The binder covered a patch of an LCCL domain-containing protein from the Colletotrichum acutatum species complex, where a helix lay beside strands and loops and exposed several large nonpolar side chains. The binder, a 90-residue miniprotein, met this surface with its first two helices. All structures and binding effects described here came from computation, and none was measured.

Target sequence: MAAPATKTIADLNGKWVMNKTLSDSPEPALALQGIGWMTRKAVGLATVTLDVKQYTAPPSPPGSGTEPVTHFDIDQFATAGLKGTTEKRCVDNEWREHSDWMFGSVRGQSRWMTLAEIEDEFLKKGWLEGDAEATGPDGKAHLYSHVESIDNGWTASQIWGFQTVEGERRYTRNVLVQKGGKRVEIRLVYDYLP

Starting binder sequence: QNEKKERRKQENRFIMLTLIYIKILIENNSLSEEEEDRVQFELEQLRKKFKRYLKEEGEESEEERKIEKKLLKIIEELLRMLKKIMKKRQ

Predicted starting complex, target first:
């Protein structure tokens, strides 16, 4: 349930399940992103499991540098082990294009952040800090992921880290989706699966 | 390429899960009038999509084409069920 002390932003490897009771509903964010009603209802009822692979390797696809950086390859699974989408993050702050069946064509960039570097009030909210959390490169505690739709005018920004939720330390993502002056703010909470 | 085929397979399986859920909602009379209109529209779009997929001869495996045929049958069944419910409201 709670995240073990050994799991930090430097090591999210393993399996996690989205806690639907503690998470905000993703439906308003998906709606702003143009996802159809039936798909949103199915997402809301599915049990979502993440299989996280976090590793260090040279940038891929190639970026401006060649020094090894952090990668996240995250497979999402729905109810009964049905494979959903795959999240790929190369943490070198370079734009990379991707296409998937749910969100279409997007471009994204990811980088490490301290709390102080987070500018948006919602994205900045609630984080556990200190030496135990600041285990990323250069002592940073958070991953920033920013995605822009190429064709549909929305953006989605996420901060990853750990928060105390119902008295326990849990992996969370603060997610901000924006389109045309509208904004949707949701927090997703994940439980560790040993 | 192989990535496009894999995305189509993933989408098709998620659509199957979605249709099972929608069937339950229809059977339990759990849709509002507005939601019935939305579901009808979205099912018609899926019907067009899978009719097009099945006309694309030779692109997918026999196993995947079986799944796509099953999806189309389920979509048409759900449309028939939904039309019955909508007529009762009139």
């Amino acid at each position: 349930m709670a995240a073990p002390a050994t799991k930090t932003i430097a090591d999210l490897n393993g399996k996690w399940v989205m806690n639907k009771t503690l998470s905000d509903s993703p439906e308003p964010a998906l709606a702003l992103q143009g996802i159809g009603w039936m798909t949103r209802k199915a997402v809301g009822l599915a049990t979502v499991t993440l299989d996280v692979k976090q590793y260090t390797a040279p940038p891929s696809p190639p970026g401006s540098g060649t020094e090894p950086v952090t990668h996240f390859d995250i497979d999402q699974f729905a109810t009964a082990g049905l494979k959903g989408t795959t999240e790929k993050r190369c943490v070198d702050n370079e734009w990379r294009e991707h296409s998937d069946w749910m969100f279409g064509s997007v471009r994204g960039q990811s980088r490490w952040m301290t709390l102080a570097e987070i500018e948006d009030e919602f994205l900045k909210k609630g984080w556990l800090e200190g030496d135990a959390e600041a285990t990323g490169p250069d002592g940073k505690a958070h991953l920033y992921s920013h995605v822009e739709s190429i064709d549909n005018g929305w953006t989605a920004s996420q901060i990853w880290g750990f928060q105390t939720v119902e008295g326990e330390r849990r992996y969370t993502r603060n997610v901000l989706v924006q389109k045309g002056g509208k904004r949707v703010e949701i927090r997703l909470v994940y439980d560790y699966l040993p | 390429q192989n990535e496009k085929k894999e995305r189509r397979k993933q989408e098709n399986r998620f659509i199957m899960l979605t249709l099972i859920y929608i069937k339950i909602l229809i059977e339990n009379n759990s849709l509002s009038e507005e939601e019935e209109d939305r579901v009808q529209f979205e099912l018609e779009q899926l019907r067009k999509k899978f009719k097009r997929y099945l006309k694309e001869e030779g692109e997918e495996s026999e196993e995947e084409r079986k799944i796509e045929k099953k999806l189309l049958k389920i979509i048409e069944e759900l449309l028939r069920m939904l039309k019955k419910i909508m007529k009762k409201r009139q």

The first mutant carried I22→Y in helix 1, where the isoleucine had rested against the target's M38. Given this change, the mutant was expected to fall far short of the starting design in binding. No reliable bound arrangement emerged. A tyrosine is longer and more polar than an isoleucine, and it may have found too little room beside the methionine.

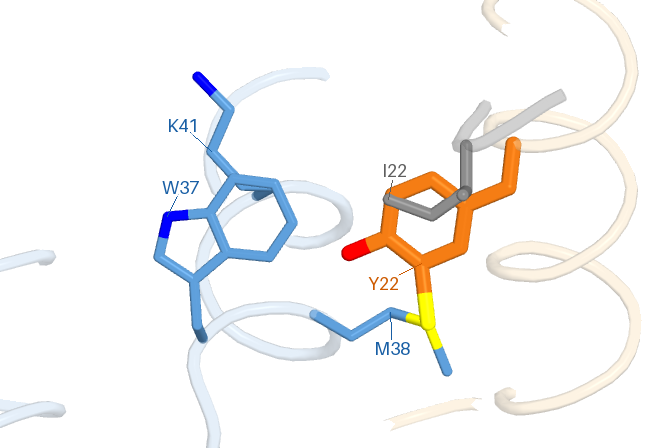
Binder change I22→Y near target W37, M38 and K41, with the old side chain in gray, the new one in orange and the target's residues in blue. Throughout, dashed lines are the polar contacts of just the one model drawn; a bond that most other predictions lack is treated as absent in the text.

In helix 2, E35→D shortened an acidic side chain that lay against the target's W37. For this mutant, the predicted affinity declined. The aspartate still touched W37, so the contacts offered no clear explanation, although aspartate's shorter reach and weaker preference for helices could have mattered.

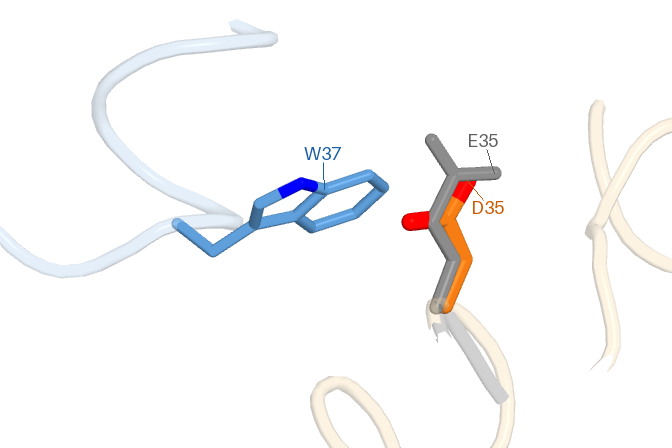
Binder change E35→D beside target W37.

The next mutant combined L17→Q with E35→Y, replacing a leucine that met the target's L82 and the glutamate on the target's W37. Introducing the pair brought a steep decline in predicted binding. The complex could not be modelled with confidence. A polar amide beside a leucine and the loss of an acidic group were both plausible causes, and they could not be separated.

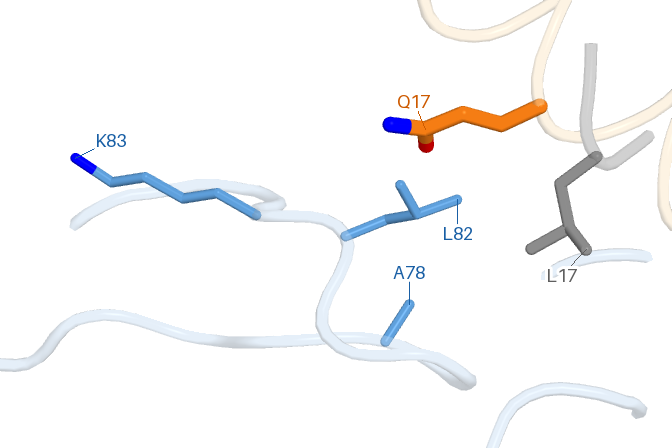
Binder change L17→Q near target A78, L82 and K83.

F14→Q and V39→Q placed glutamine at two nonpolar positions. The phenylalanine had touched target A42, V43 and W101, and the valine target W37 and M38. These changes, applied to the starting design, yielded a much looser binder in the prediction. Its position on the target was uncertain, perhaps because polar groups now faced hydrophobic surface at both ends of the patch.

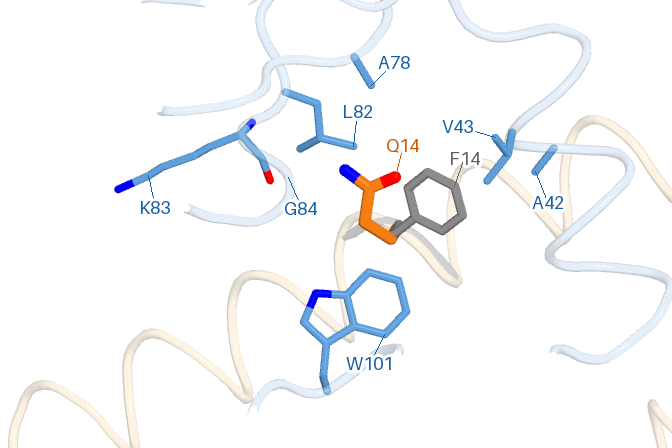
Binder change F14→Q, with the mutant laid onto the earlier design's pose, near target A42, V43, A78, L82, K83, G84 and W101.

L17→S exchanged the leucine facing the target's L82 for a small polar residue. Given this single change, the mutant was expected to bind far less well than the starting design, and it found no dependable pose. Serine's hydroxyl probably made a poor neighbour for L82, and serine also supports a helix less well than leucine.

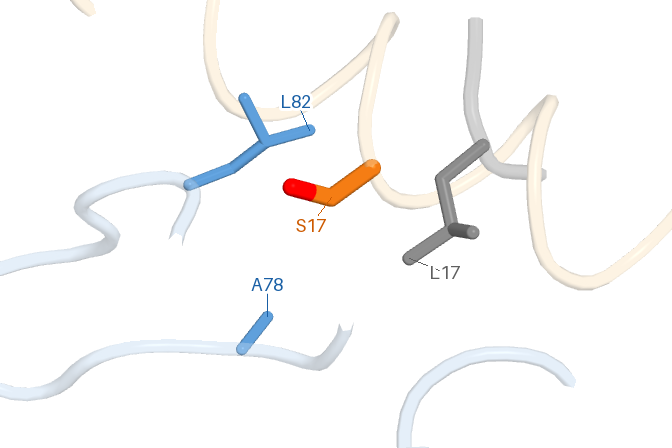
Binder change L17→S near target A78 and L82.

R7→L and V39→M were then made together. The arginine had lain against target S99 and D100, and the valine against target W37 and M38. For this mutant, the predicted affinity improved, and it became the best design so far. L7 touched target D100 and W101, while M39 kept the valine's partners. Other contacts shifted as well: binder Q10 gained a hydrogen bond to the backbone of target W101, binder L17 reached target A78, and binder F14 left target A42 and V43 and met M102. Binder L31 lost touch with target W37. Helix 1 seemed to have settled differently, but neither change could be credited alone.

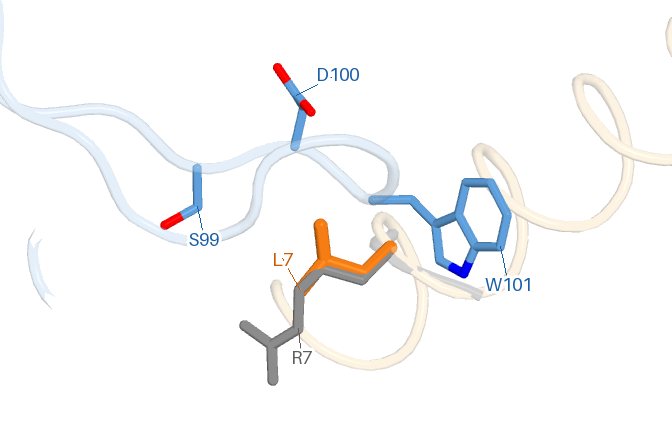
Binder change R7→L, with the old binder laid onto the new pose, near target S99, D100 and W101.

On this new background, I24→S and E42→D shortened one side chain in each helix. The isoleucine had contacted target L45, and the glutamate target W37 and M38. Introducing both gave a large decline in predicted binding. S24 made no lasting contact with the target, and D42 kept M38 but lost W37. Each change thus uncovered part of the target's helix, and either could have caused the loss.

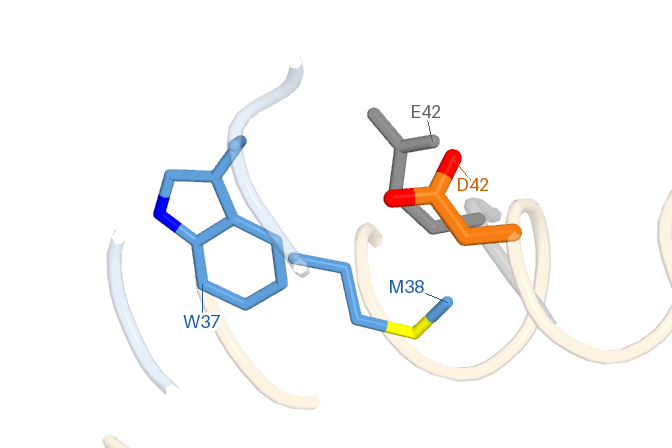
Binder change E42→D beside target W37 and M38.

Another mutant paired E35→R with R38→F. Both original residues leaned on the target's W37, and E35 also formed a salt bridge with the target's K41. Applied to the best design so far, the changes yielded a much weaker predicted binder, for which no trustworthy complex was obtained. The charge reversal would have set an arginine near a lysine, a likely source of repulsion, though the phenylalanine may have contributed too.

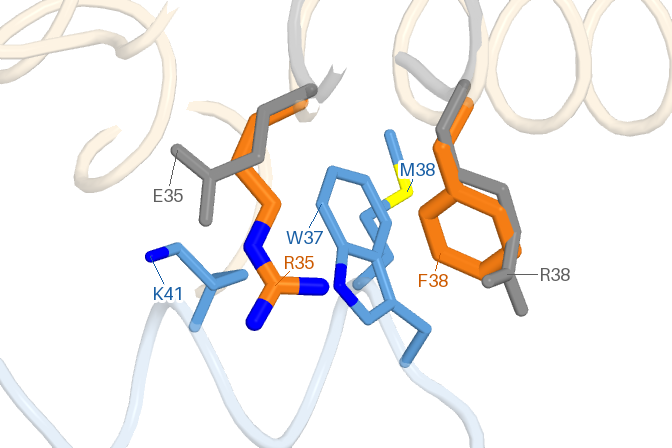
Binder changes E35→R and R38→F, with the mutant laid onto the earlier design's pose, near target W37, M38 and K41.

L17→A and M39→A trimmed a leucine that touched target A78 and L82 and a methionine that touched target W37 and M38. Given the two alanines, the mutant was expected to roughly equal the best design so far, which was retained. A17 only grazed L82, A39 kept W37 alone, and binder Q10 and Y21 lost their hydrogen bonds to the target's backbone. New contacts from binder I22 and L31 to target W37 may have compensated. Bulk at positions 17 and 39 was apparently dispensable in this combination. The earlier result with serine might therefore have reflected polarity more than size, although the backgrounds differed.

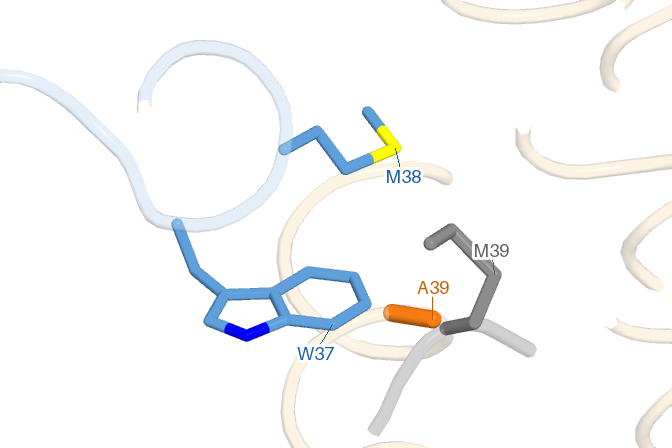
Binder change M39→A beside target W37 and M38.

R38→K exchanged one basic residue for another at a binder position resting on the target's W37. For this mutant, the predicted affinity fell below that of the best design so far. The lysine still touched W37, so the contacts did not account for the difference. Arginine's flat guanidinium group may simply have suited the indole ring better.

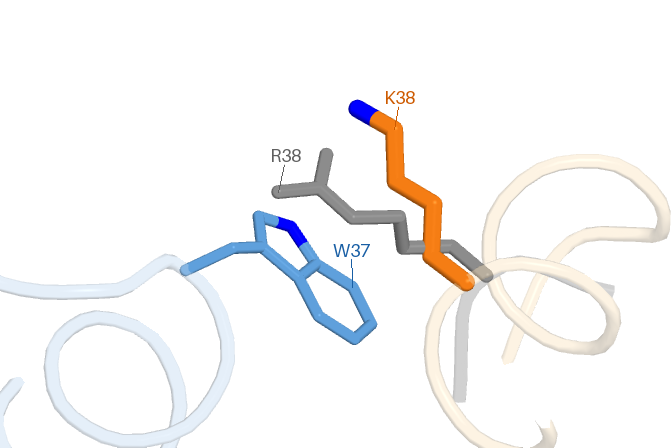
Binder change R38→K beside target W37.

L17→A was next combined with L19→F. L17 had met target A78 and L82, whereas L19 only brushed target M38. Introducing this pair produced a sharp drop in predicted binding. A17 and F19 made only marginal contact with L82 and M38, respectively, and binder Y21 lost a hydrogen bond to target T79. Since A17 had been tolerated alongside A39, suspicion fell on the phenylalanine, which added bulk without adding contact. The alanine might, however, have been tolerable only with its earlier partner.

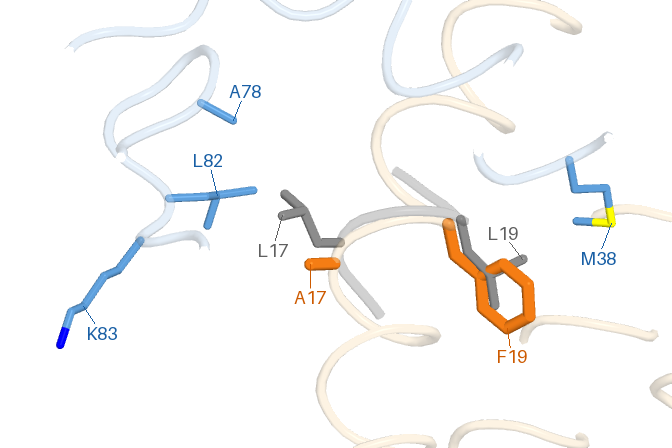
Binder changes L17→A and L19→F near target M38, A78, L82 and K83.

E11→S and R38→A each shortened a side chain next to a tryptophan. E11 had lain against target W101 and hydrogen-bonded to it, and R38 had lain against target W37. Applied together, the changes yielded a far looser binder in the model. Both small residues still touched their tryptophans, but the hydrogen bond from position 11 disappeared, as did those from binder Q10 and Y21 to the target's backbone. Binder E42 gained a bond to the backbone of target W37, which seemingly did not make up for these losses.

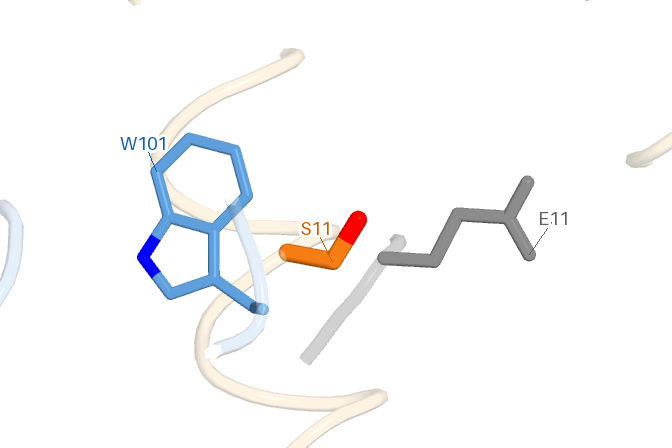
Binder change E11→S beside target W101.

T18→I altered a residue in the middle of helix 1 that contacted target M38 and A42. Given the isoleucine, the mutant was expected to surpass the best design so far, and it was carried forward. I18 kept both contacts and added target T39 and W101. Binder I15 also reached W101, while binder L46 lost target M38. Isoleucine retains threonine's branched shape but has an ethyl group in place of the hydroxyl, which probably let it fill the largely nonpolar space between the target's helix and W101.

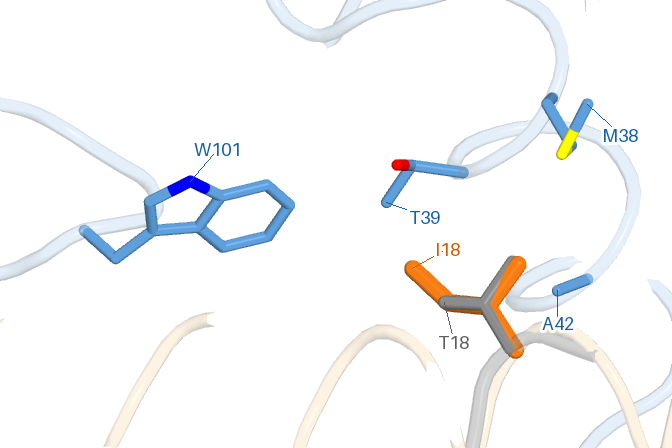
Binder change T18→I among target M38, T39, A42 and W101.

Y21→I was made together with E59→D. The tyrosine had touched target A42, L45, A46, A78 and T79 and formed hydrogen bonds with T79, including its backbone. E59 lay in a binder loop with no persistent target contact. For this mutant, the predicted affinity declined. I21 retained only A42 and L45, and D59 stayed clear of the target. The loss of the tyrosine's reach and hydroxyl was the likelier cause, though an indirect effect of the loop change could not be excluded.

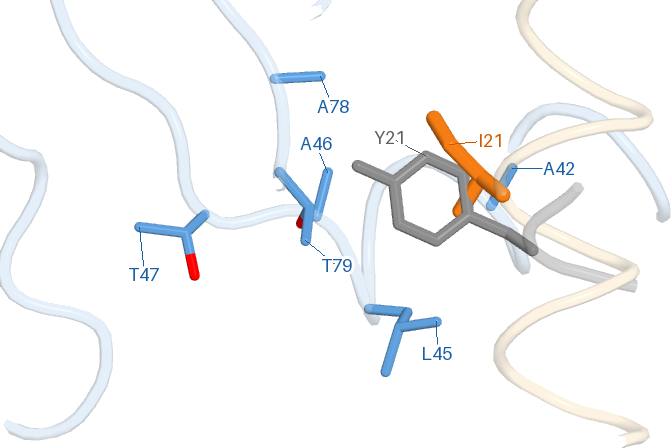
Binder change Y21→I near target A42, L45, A46, T47, A78 and T79.

Q10→E and F14→L both fell in helix 1. The glutamine had touched target D100 and bonded to the backbone of target W101, and the phenylalanine had covered target G84, T85, W101 and M102. Introducing the pair gave an improvement in predicted binding, making this the best design so far. E10 kept the hydrogen bond and also leaned on W101, despite bringing its negative charge close to D100. L14 touched only G84 and W101, and binder R13 gained hydrogen bonds to the backbone of target K83 and G84. The smaller leucine may have let the helix approach that strand, but the two changes were not tested apart.

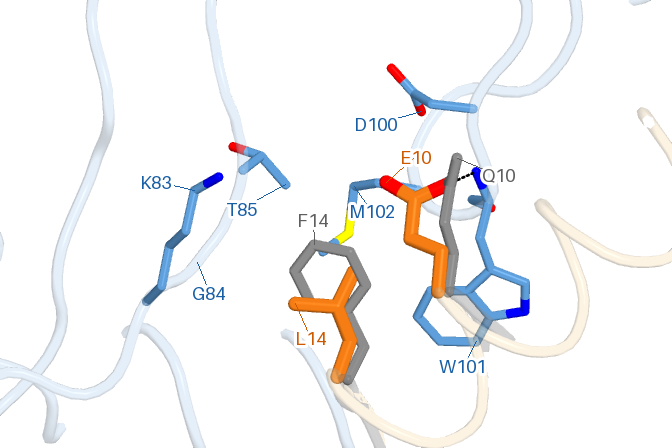
Binder changes F14→L and Q10→E near target K83, G84, T85, D100, W101 and M102.

L14→V and I15→V each removed a carbon from a side chain on the target's W101, with L14 also touching target G84. Applied to the best design so far, they yielded a looser predicted binder. Both valines still met W101, but position 14 lost G84 and binder R13 lost its bond to the backbone of target K83. Valine was perhaps too short to span the gap between tryptophan and strand, or two valines may have weakened the helix.

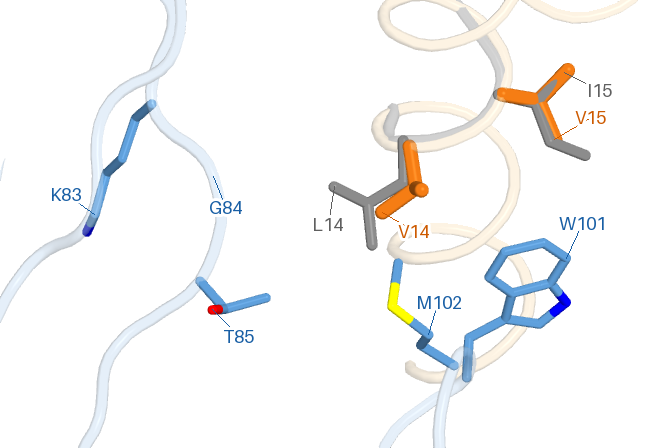
Binder changes L14→V and I15→V near target K83, G84, T85, W101 and M102.

The best design overall carried R7→L, Q10→E, F14→L, T18→I and V39→M. It was predicted to bind far better than the starting design, and its interface was modelled with confidence.

Final binder sequence: QNEKKELRKEENRLIMLILIYIKILIENNSLSEEEEDRMQFELEQLRKKFKRYLKEEGEESEEERKIEKKLLKIIEELLRMLKKIMKKRQ

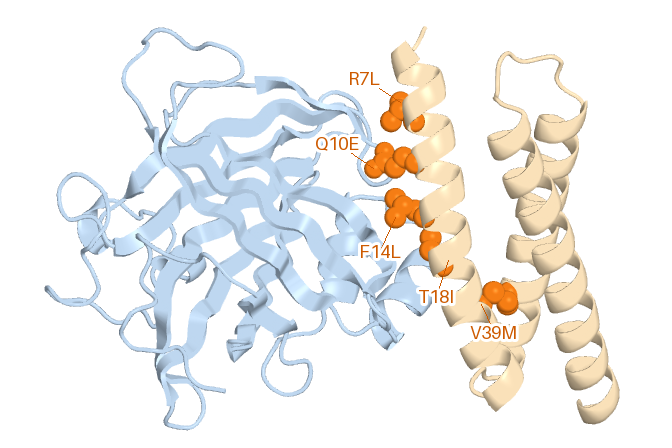
The whole final complex, with the target in pale blue, the binder in pale orange and the side chains that differ from the start as orange spheres.

The predictions favored a binder that covered the target's two tryptophans, W37 and W101, and the nonpolar surface between them. On binder helix 1, this meant aliphatic side chains at positions 14, 15 and 18 around target W101, with the clearest single gain coming from isoleucine at 18. The preferred design also had isoleucines at 22 and 24 against target M38 and L45, and a tyrosine at 21 long enough to hydrogen-bond to target T79. Binder E10 and R13 added bonds to the target's backbone, while leucine at 7 and glutamate at 10 were favored only as parts of pairs. On helix 2, long charged residues were preferred around target W37: glutamate at 35, within reach of target K41, arginine at 38 and glutamate at 42. Positions 17 and 39 appeared to need nonpolar character more than bulk.

The predictions argued against tyrosine at 22, serine at 17, and even the conservative exchanges to aspartate at 35 and lysine at 38. With less certainty, because the changes came in pairs, they also disfavored glutamine on the nonpolar face, phenylalanine at 19, a positive charge near target K41, and shortening the side chains at 11, 21, 24 and 42 or reducing 14 and 15 to valine.